Researcher: The target is the DUSAM domain-containing protein from Myxococcus.

Target sequence: MSDELDWDPIRTLARRVLQGGEGLVLTDDIRTLLERTAREVGIGISEATDLLATDAGARTLLEECARRIREGSSRMVSSLNQMYRHKRAGDFDAARQVMRDVLAVERVPHYREVAQGQLDEMSDDP

Starting nanobody, numbered sequentially along the chain: QVQLQESGGGLVQPGGSLRLSCAASGTIFHLTAMGWYRQAPGKERELVASIINRRRIKYAESVEGRFTISRDNVKNTLYLQMNSLKPEDTAMYYCRDELEDSWGQGTQVTVSS

Folding the sequences together gives this model.
Amino acid sequence: MSDELDWDPIRTLARRVLQGGEGLVLTDDIRTLLERTAREVGIGISEATDLLATDAGARTLLEECARRIREGSSRMVSSLNQMYRHKRAGDFDAARQVMRDVLAVERVPHYREVAQGQLDEMSDDP
Amino acid sequence: QVQLQESGGGLVQPGGSLRLSCAASGTIFHLTAMGWYRQAPGKERELVASIINRRRIKYAESVEGRFTISRDNVKNTLYLQMNSLKPEDTAMYYCRDELEDSWGQGTQVTVSS
């Protein structure tokens, strides 16, 4: 369970609250979801705890979680497309550099793992 | 936008085998982080197997040693080889692109005694 990522709940909450204008009520379930998601996207426990002290802070935390997930997904898809174009052209140095550039800015552990895994796979290439 | 279509489900006796396929239309790059999930009647959907890159493979404990996830980048297809099937493996099986958060429509696997 702890190795399994499921961001559908946080995406649903973000859609209702941030796009739909629904108020955020910090129930035990919502607190647990935000605490878990913050950890999964690389937000420190002290920062998350401080934000969860108020409904306004909880909204800020939700915004940041949603942003990191959205931006990380977009960055990874774009970067994988670019990396594969370089690999098809036989330019493995450029392909590796694409993934290193991702790792230079990416804070979300899941997306960092994908990028690092691609680098590891290319260590056997020219 | 990746589009996913599962196939290969069916009815099989306990102890039998099936190989599920998930055909992805779109760029080959979307198979980098993929998973197979299943949902039995009256239960929540659960992860069965995931593959990140070539080497980061995970299995649910209930299927480890019996199921094998793999992919063919030439055919742009994800596979789940299911051996030693049990009645508790009966479920709708879905493939998922973990990066784009996209799901297929599912293929039914029924293991009946």

Modeller: All structures and outcomes here are model predictions, and none has been measured in an experiment.

Researcher: The first candidate is I52P/R96E. In the binder, I52 of CDR2 rests on target V114, while R96 of CDR3 forms a salt bridge with target D8 and lies near target R11. What happens?

Modeller: It comes out behind the starting design in the prediction, with no reliable binding pose. Glutamate could be repelled by target D8, and proline could distort CDR2, so either may be responsible.

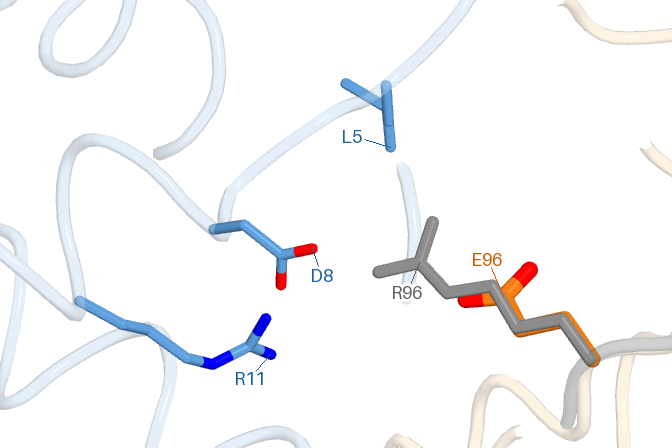
R96E laid onto the earlier pose near target L5, D8 and R11, with the old side chain gray, the new one orange and target residues blue. Each close-up shows one of several predicted models, with close polar atoms joined by dashes; the text follows the consensus of the predictions, so the two can differ.

Researcher: What about F29E/R55I? F29 in CDR1 lies against target Y84, and R55 in CDR2 only grazes target D120 and E121.

Modeller: The pair is predicted to improve binding and becomes the incumbent. E29 sits against target N81, hydrogen-bonds to it through the backbone, and forms salt bridges with target R85 and R88. I55 makes no lasting contact, and binder R56 loses its packing on target E113 but keeps the salt bridge. An acid plausibly suits that basic patch, though this candidate cannot separate the mutations.

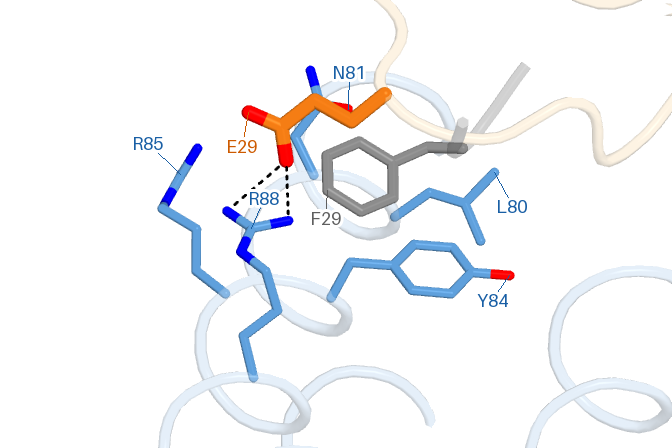
F29E beside target N81, Y84, R85 and R88.

Researcher: Next is T27Y/T32K, both in CDR1. T27 has a backbone hydrogen bond with target N81, and T32 leans on target L80.

Modeller: That is expected to hurt badly, and the complex has no dependable placement. A long, charged lysine may fit poorly against leucine, but the bulky tyrosine could also be at fault.

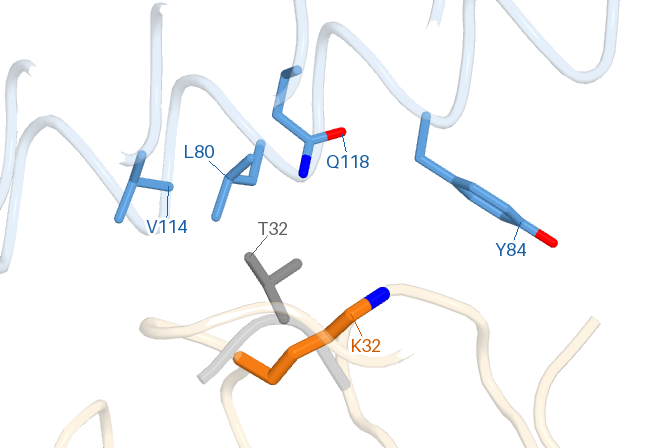
T32K near target L80, Y84, V114 and Q118.

Researcher: And Y59M/R96G? Y59 in CDR2 has no consistent target contact, while R96 pairs with target D8.

Modeller: It falls far behind the incumbent in the prediction, without a trustworthy pose. Glycine removes the charge facing target D8 and may loosen CDR3. That seems the likelier cause, although Y59 might support the nanobody's own fold.

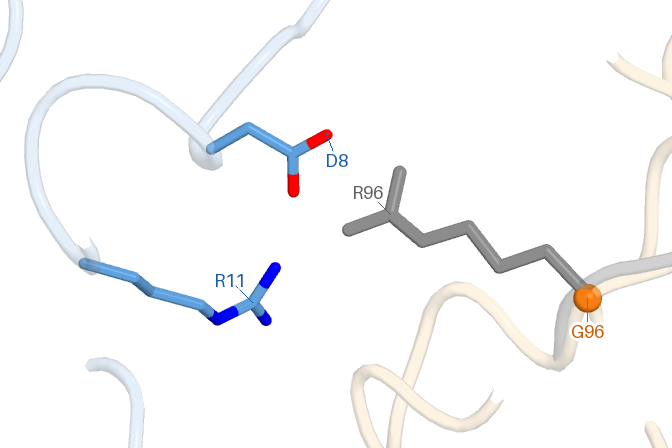
R96G laid onto the earlier pose, with target D8 and R11.

Researcher: How does R56N/L99S fare? R56 in CDR2 makes the salt bridge with target E113. L99 in CDR3 nestles against target M76, V77 and Y111, with a backbone hydrogen bond to target S73.

Modeller: It is predicted to impair binding severely, and the binding geometry is left uncertain. Asparagine lacks arginine's charge, and serine is too small and polar to cover a hydrophobic patch. Either loss might be enough.

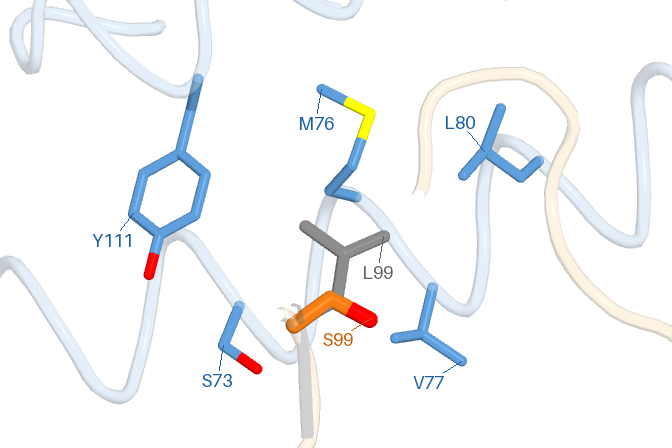
L99S laid onto the earlier pose, among target S73, M76, V77, L80 and Y111.

Researcher: Consider T27L/Y59W. T27 has that backbone bond with target N81, and Y59 makes no regular contact.

Modeller: This comes out behind in the prediction, with no convincing pose. The contacts do not explain why, since leucine could in principle keep a backbone bond.

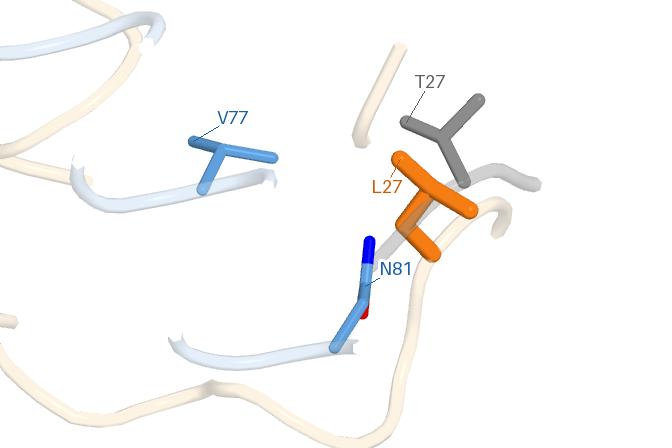
T27L near target V77 and N81.

Researcher: Then T32S/I52P? T32 touches target L80, and in the incumbent I52 only brushes target H110 and V114.

Modeller: The pair is expected to hurt a great deal, and no clear arrangement emerges. Serine lacks the methyl group that may help threonine pack on leucine, while proline restricts the backbone. Their effects cannot be told apart.

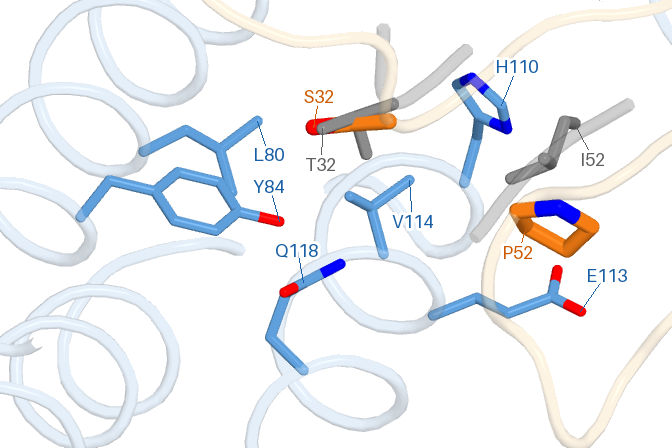
T32S/I52P with target L80, Y84, H110 and V114.

Researcher: What does H30W do alone? H30 in CDR1 rests against target Y84.

Modeller: It is predicted to impair binding, leaving the pose in doubt. Tryptophan's larger ring system may not fit where histidine meets the tyrosine.

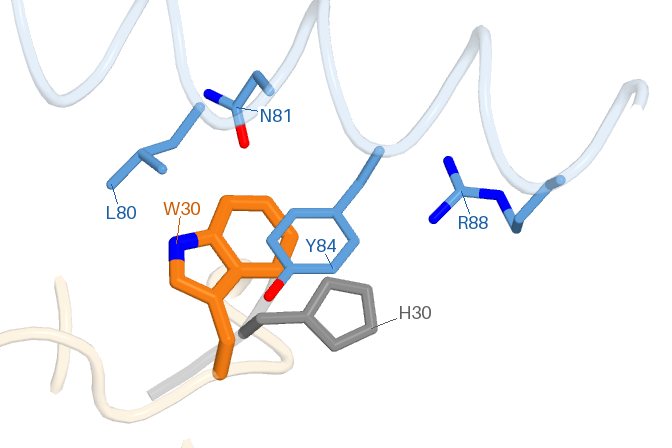
H30W beside target L80, N81, Y84 and R88.

Researcher: And E100W, where the CDR3 glutamate lies against target V77?

Modeller: The prediction puts it behind the incumbent, with no secure placement. A hydrophobic residue might seem a natural partner for valine, but tryptophan may be too bulky, or the glutamate's charge may matter in a way the contacts do not show.

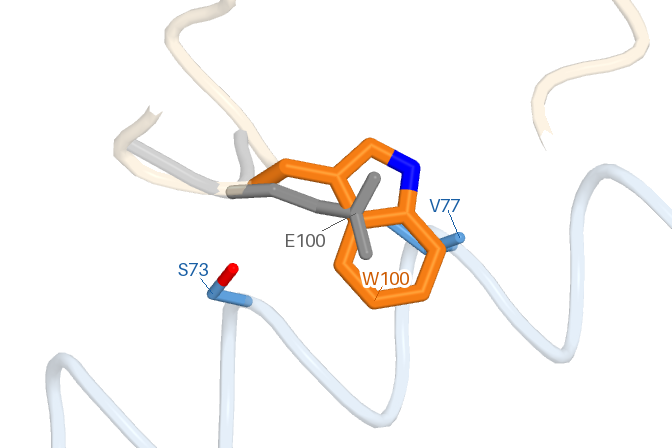
E100W near target S73 and V77.

Researcher: Now I28V/I52L. I28 in CDR1 skims target N81, and I52 is in light contact with target H110 and V114.

Modeller: It comes out about level in the prediction, so the incumbent stays. V28 still skims target N81, and L52 settles against target E113 and V114. Binder N53 shifts its hydrogen bond from the backbone of target V114 to that of E113, and binder E29 loses its packing on target N81. These conservative changes seem to rearrange contacts without a net gain.

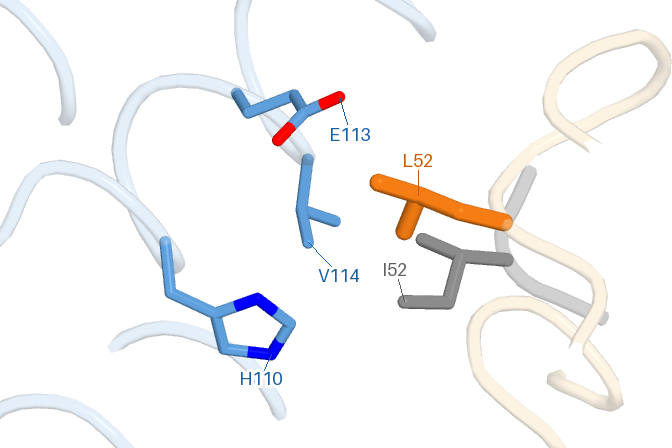
I52L with target H110, E113 and V114.

Researcher: What about E29F, which restores the phenylalanine but keeps I55? E29 has packing and a backbone bond with target N81, plus salt bridges to target R85 and R88.

Modeller: The reversal is expected to hurt, and the pose becomes unreliable. This suggests that position 29 contributed to the earlier gain, perhaps because a polar side chain suits these polar surroundings better than phenylalanine.

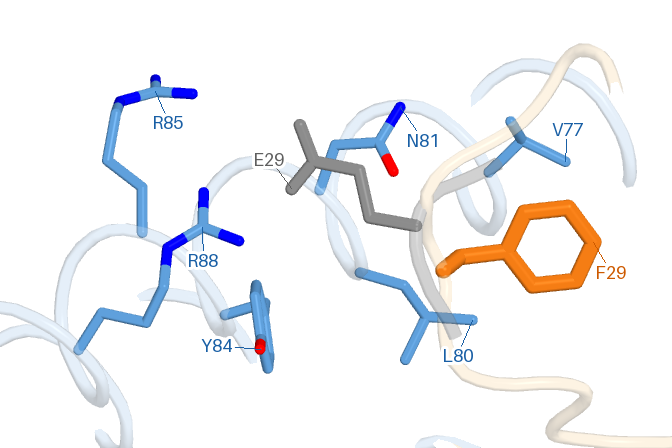
E29F near target N81, Y84, R85 and R88.

Researcher: How about N53K? N53 in CDR2 sits on target G117 and hydrogen-bonds to target Q118 and the backbone of target V114.

Modeller: It lands far behind in the prediction, with no credible pose. Glycine lets a partner approach the target helix closely, and asparagine's short amide can both donate and accept hydrogen bonds there. Lysine is probably too long, and its side chain can only donate.

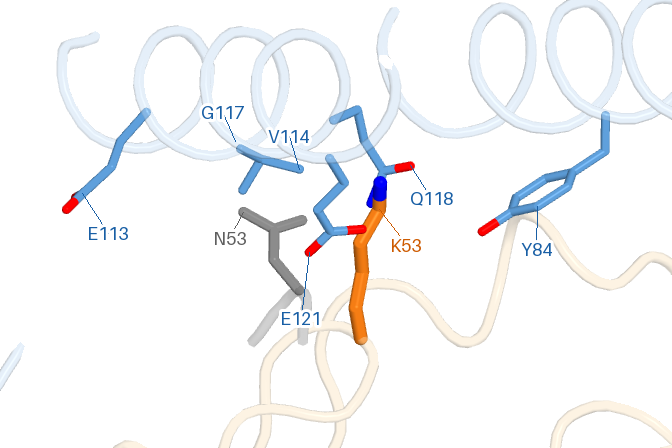
N53K laid onto the earlier pose, near target V114, G117, Q118 and E121.

Researcher: Valine is closer to asparagine in size. What does N53V do at that same spot against target V114, G117 and Q118?

Modeller: It too is predicted to impair binding severely, and the placement is unresolved. Valine's side chain cannot hydrogen-bond, so taken with lysine, it suggests that this site needs both compactness and the right polar groups.

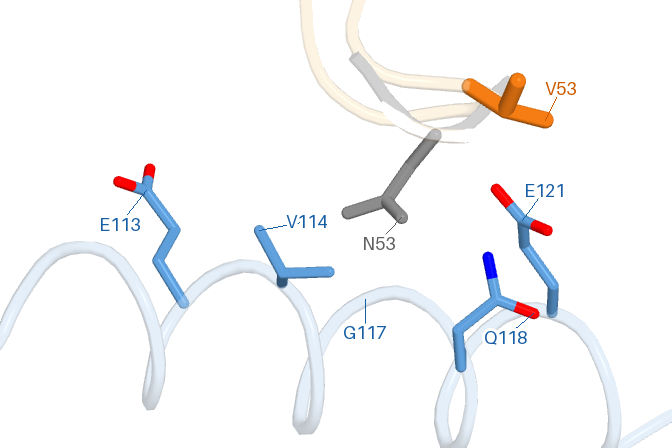
N53V laid onto the earlier pose, with target V114, G117 and Q118.

Researcher: And I52F, replacing the isoleucine that grazes target H110 and V114?

Modeller: That is expected to hurt greatly, with no well-defined complex. Leucine was tolerated alongside I28V, so there may be room for a medium aliphatic side chain but not an aromatic ring.

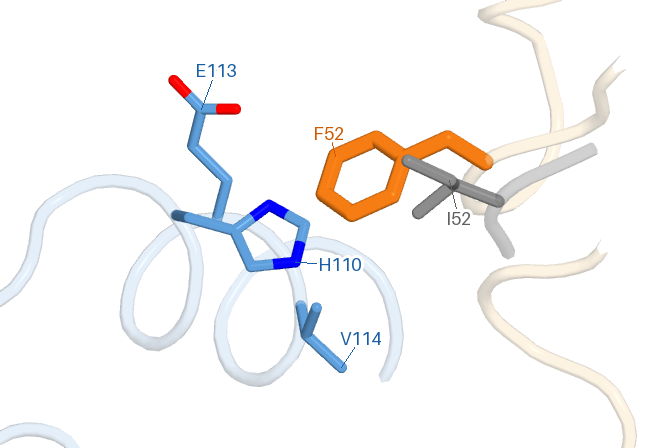
I52F beside target H110, E113 and V114.

Researcher: What of E29H? The glutamate contacts target N81 and pairs with target R85 and R88.

Modeller: It comes out ahead in the prediction and becomes the incumbent. H29 only brushes target N81 and the salt bridges at this position are gone, while binder K58 gains one with target D3. A negative charge therefore seems unnecessary here. Histidine and glutamate are both more polar than phenylalanine, but the local contacts do not explain histidine's advantage.

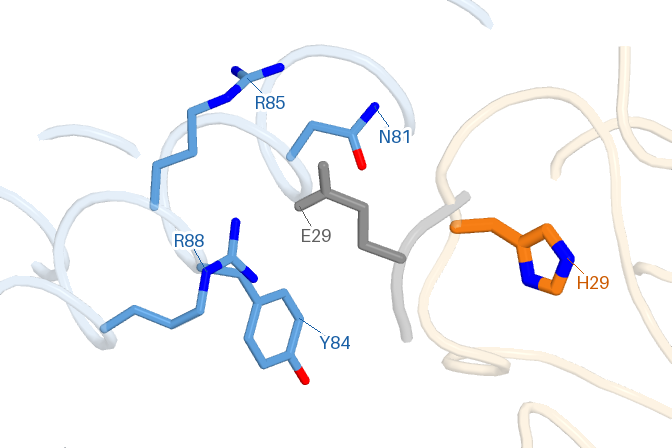
E29H near target N81, Y84, R85 and R88.

Researcher: On that background, how does T32S/R56S do? T32 rests on target L80, and R56 pairs with target E113.

Modeller: The prediction places it far behind, without a dependable pose. Losing a methyl group beside target L80 or the charge beside target E113 could each be costly, and neither mutation appears alone.

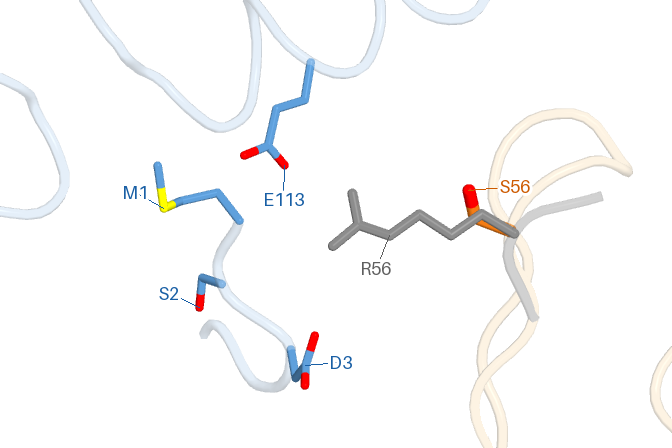
R56S laid onto the earlier pose, near target M1, S2, D3 and E113.

Researcher: And R56G/L99D? R56 has its salt bridge to target E113, while L99 lies against target M76 and Y111 and bonds to target S73 through the backbone.

Modeller: This is predicted to impair binding heavily, and the arrangement is uncertain. Glycine cannot form the salt bridge, and aspartate would put a charge on a hydrophobic surface. Both are plausible causes.

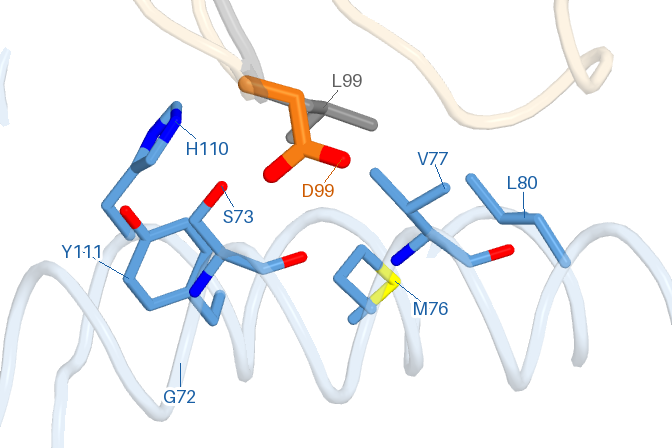
L99D laid onto the earlier pose, among target S73, M76, V77 and Y111.

Researcher: What about D101P? D101 in CDR3 lies against target R11 and forms a salt bridge with it.

Modeller: It comes out far ahead in the prediction and is carried forward. P101 still presses against target R11, though that salt bridge disappears, as does the one between binder K58 and target D3. Proline may stiffen CDR3 in a suitable shape, and it removes an acid that lay near target D8 in the starting design. The contacts alone do not account for so large a gain.

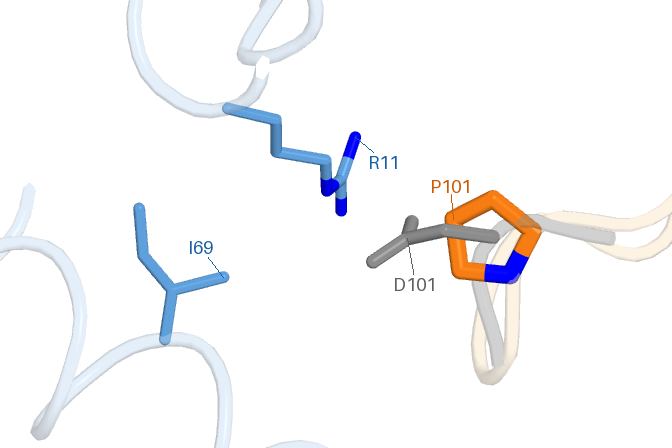
D101P with target R11 and I69.

Researcher: Which design is best overall?

Modeller: The one carrying F29H/R55I/D101P. It is far ahead of the start in the prediction, with moderate confidence in its interface.

Final sequence: QVQLQESGGGLVQPGGSLRLSCAASGTIHHLTAMGWYRQAPGKERELVASIINRIRIKYAESVEGRFTISRDNVKNTLYLQMNSLKPEDTAMYYCRDELEPSWGQGTQVTVSS

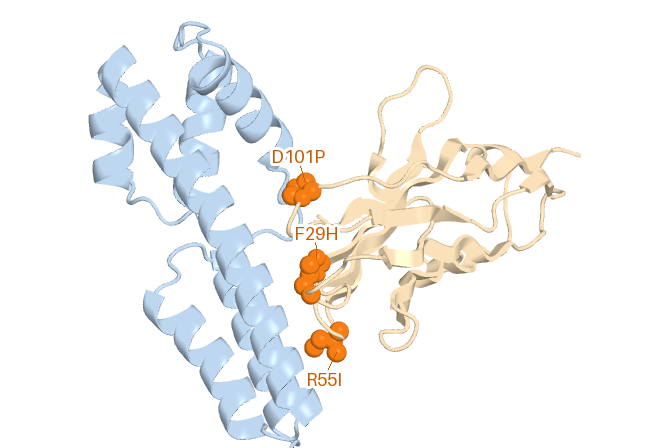
The whole final complex, with the target pale blue, the binder pale orange and the side chains that differ from the start as orange spheres.

Researcher: So what does this target want from a binder?

Modeller: The predictions favor a close fit against its helices. Single mutations support a compact amide at binder position 53, against target V114, G117 and Q118, and proline at 101, against target R11. They also favor histidine at 29, which finally rests on target L80, and keeping H30 against target Y84 and E100 against target V77.

Paired mutations give weaker support for hydrophobic L99 on target M76 and Y111, T32 on target L80, and positive charges at 56 and 96 facing target E113 and D8. Binder I28 also packs against target V77 and N81, and R54 against target E121, though their importance is not isolated.

The predictions disfavor tryptophan at binder positions 30 and 100, phenylalanine at 29 and 52, and lysine or valine at 53. Nor does every salt bridge need keeping, since predicted binding improves when those at 29 and 101 give way to histidine and proline.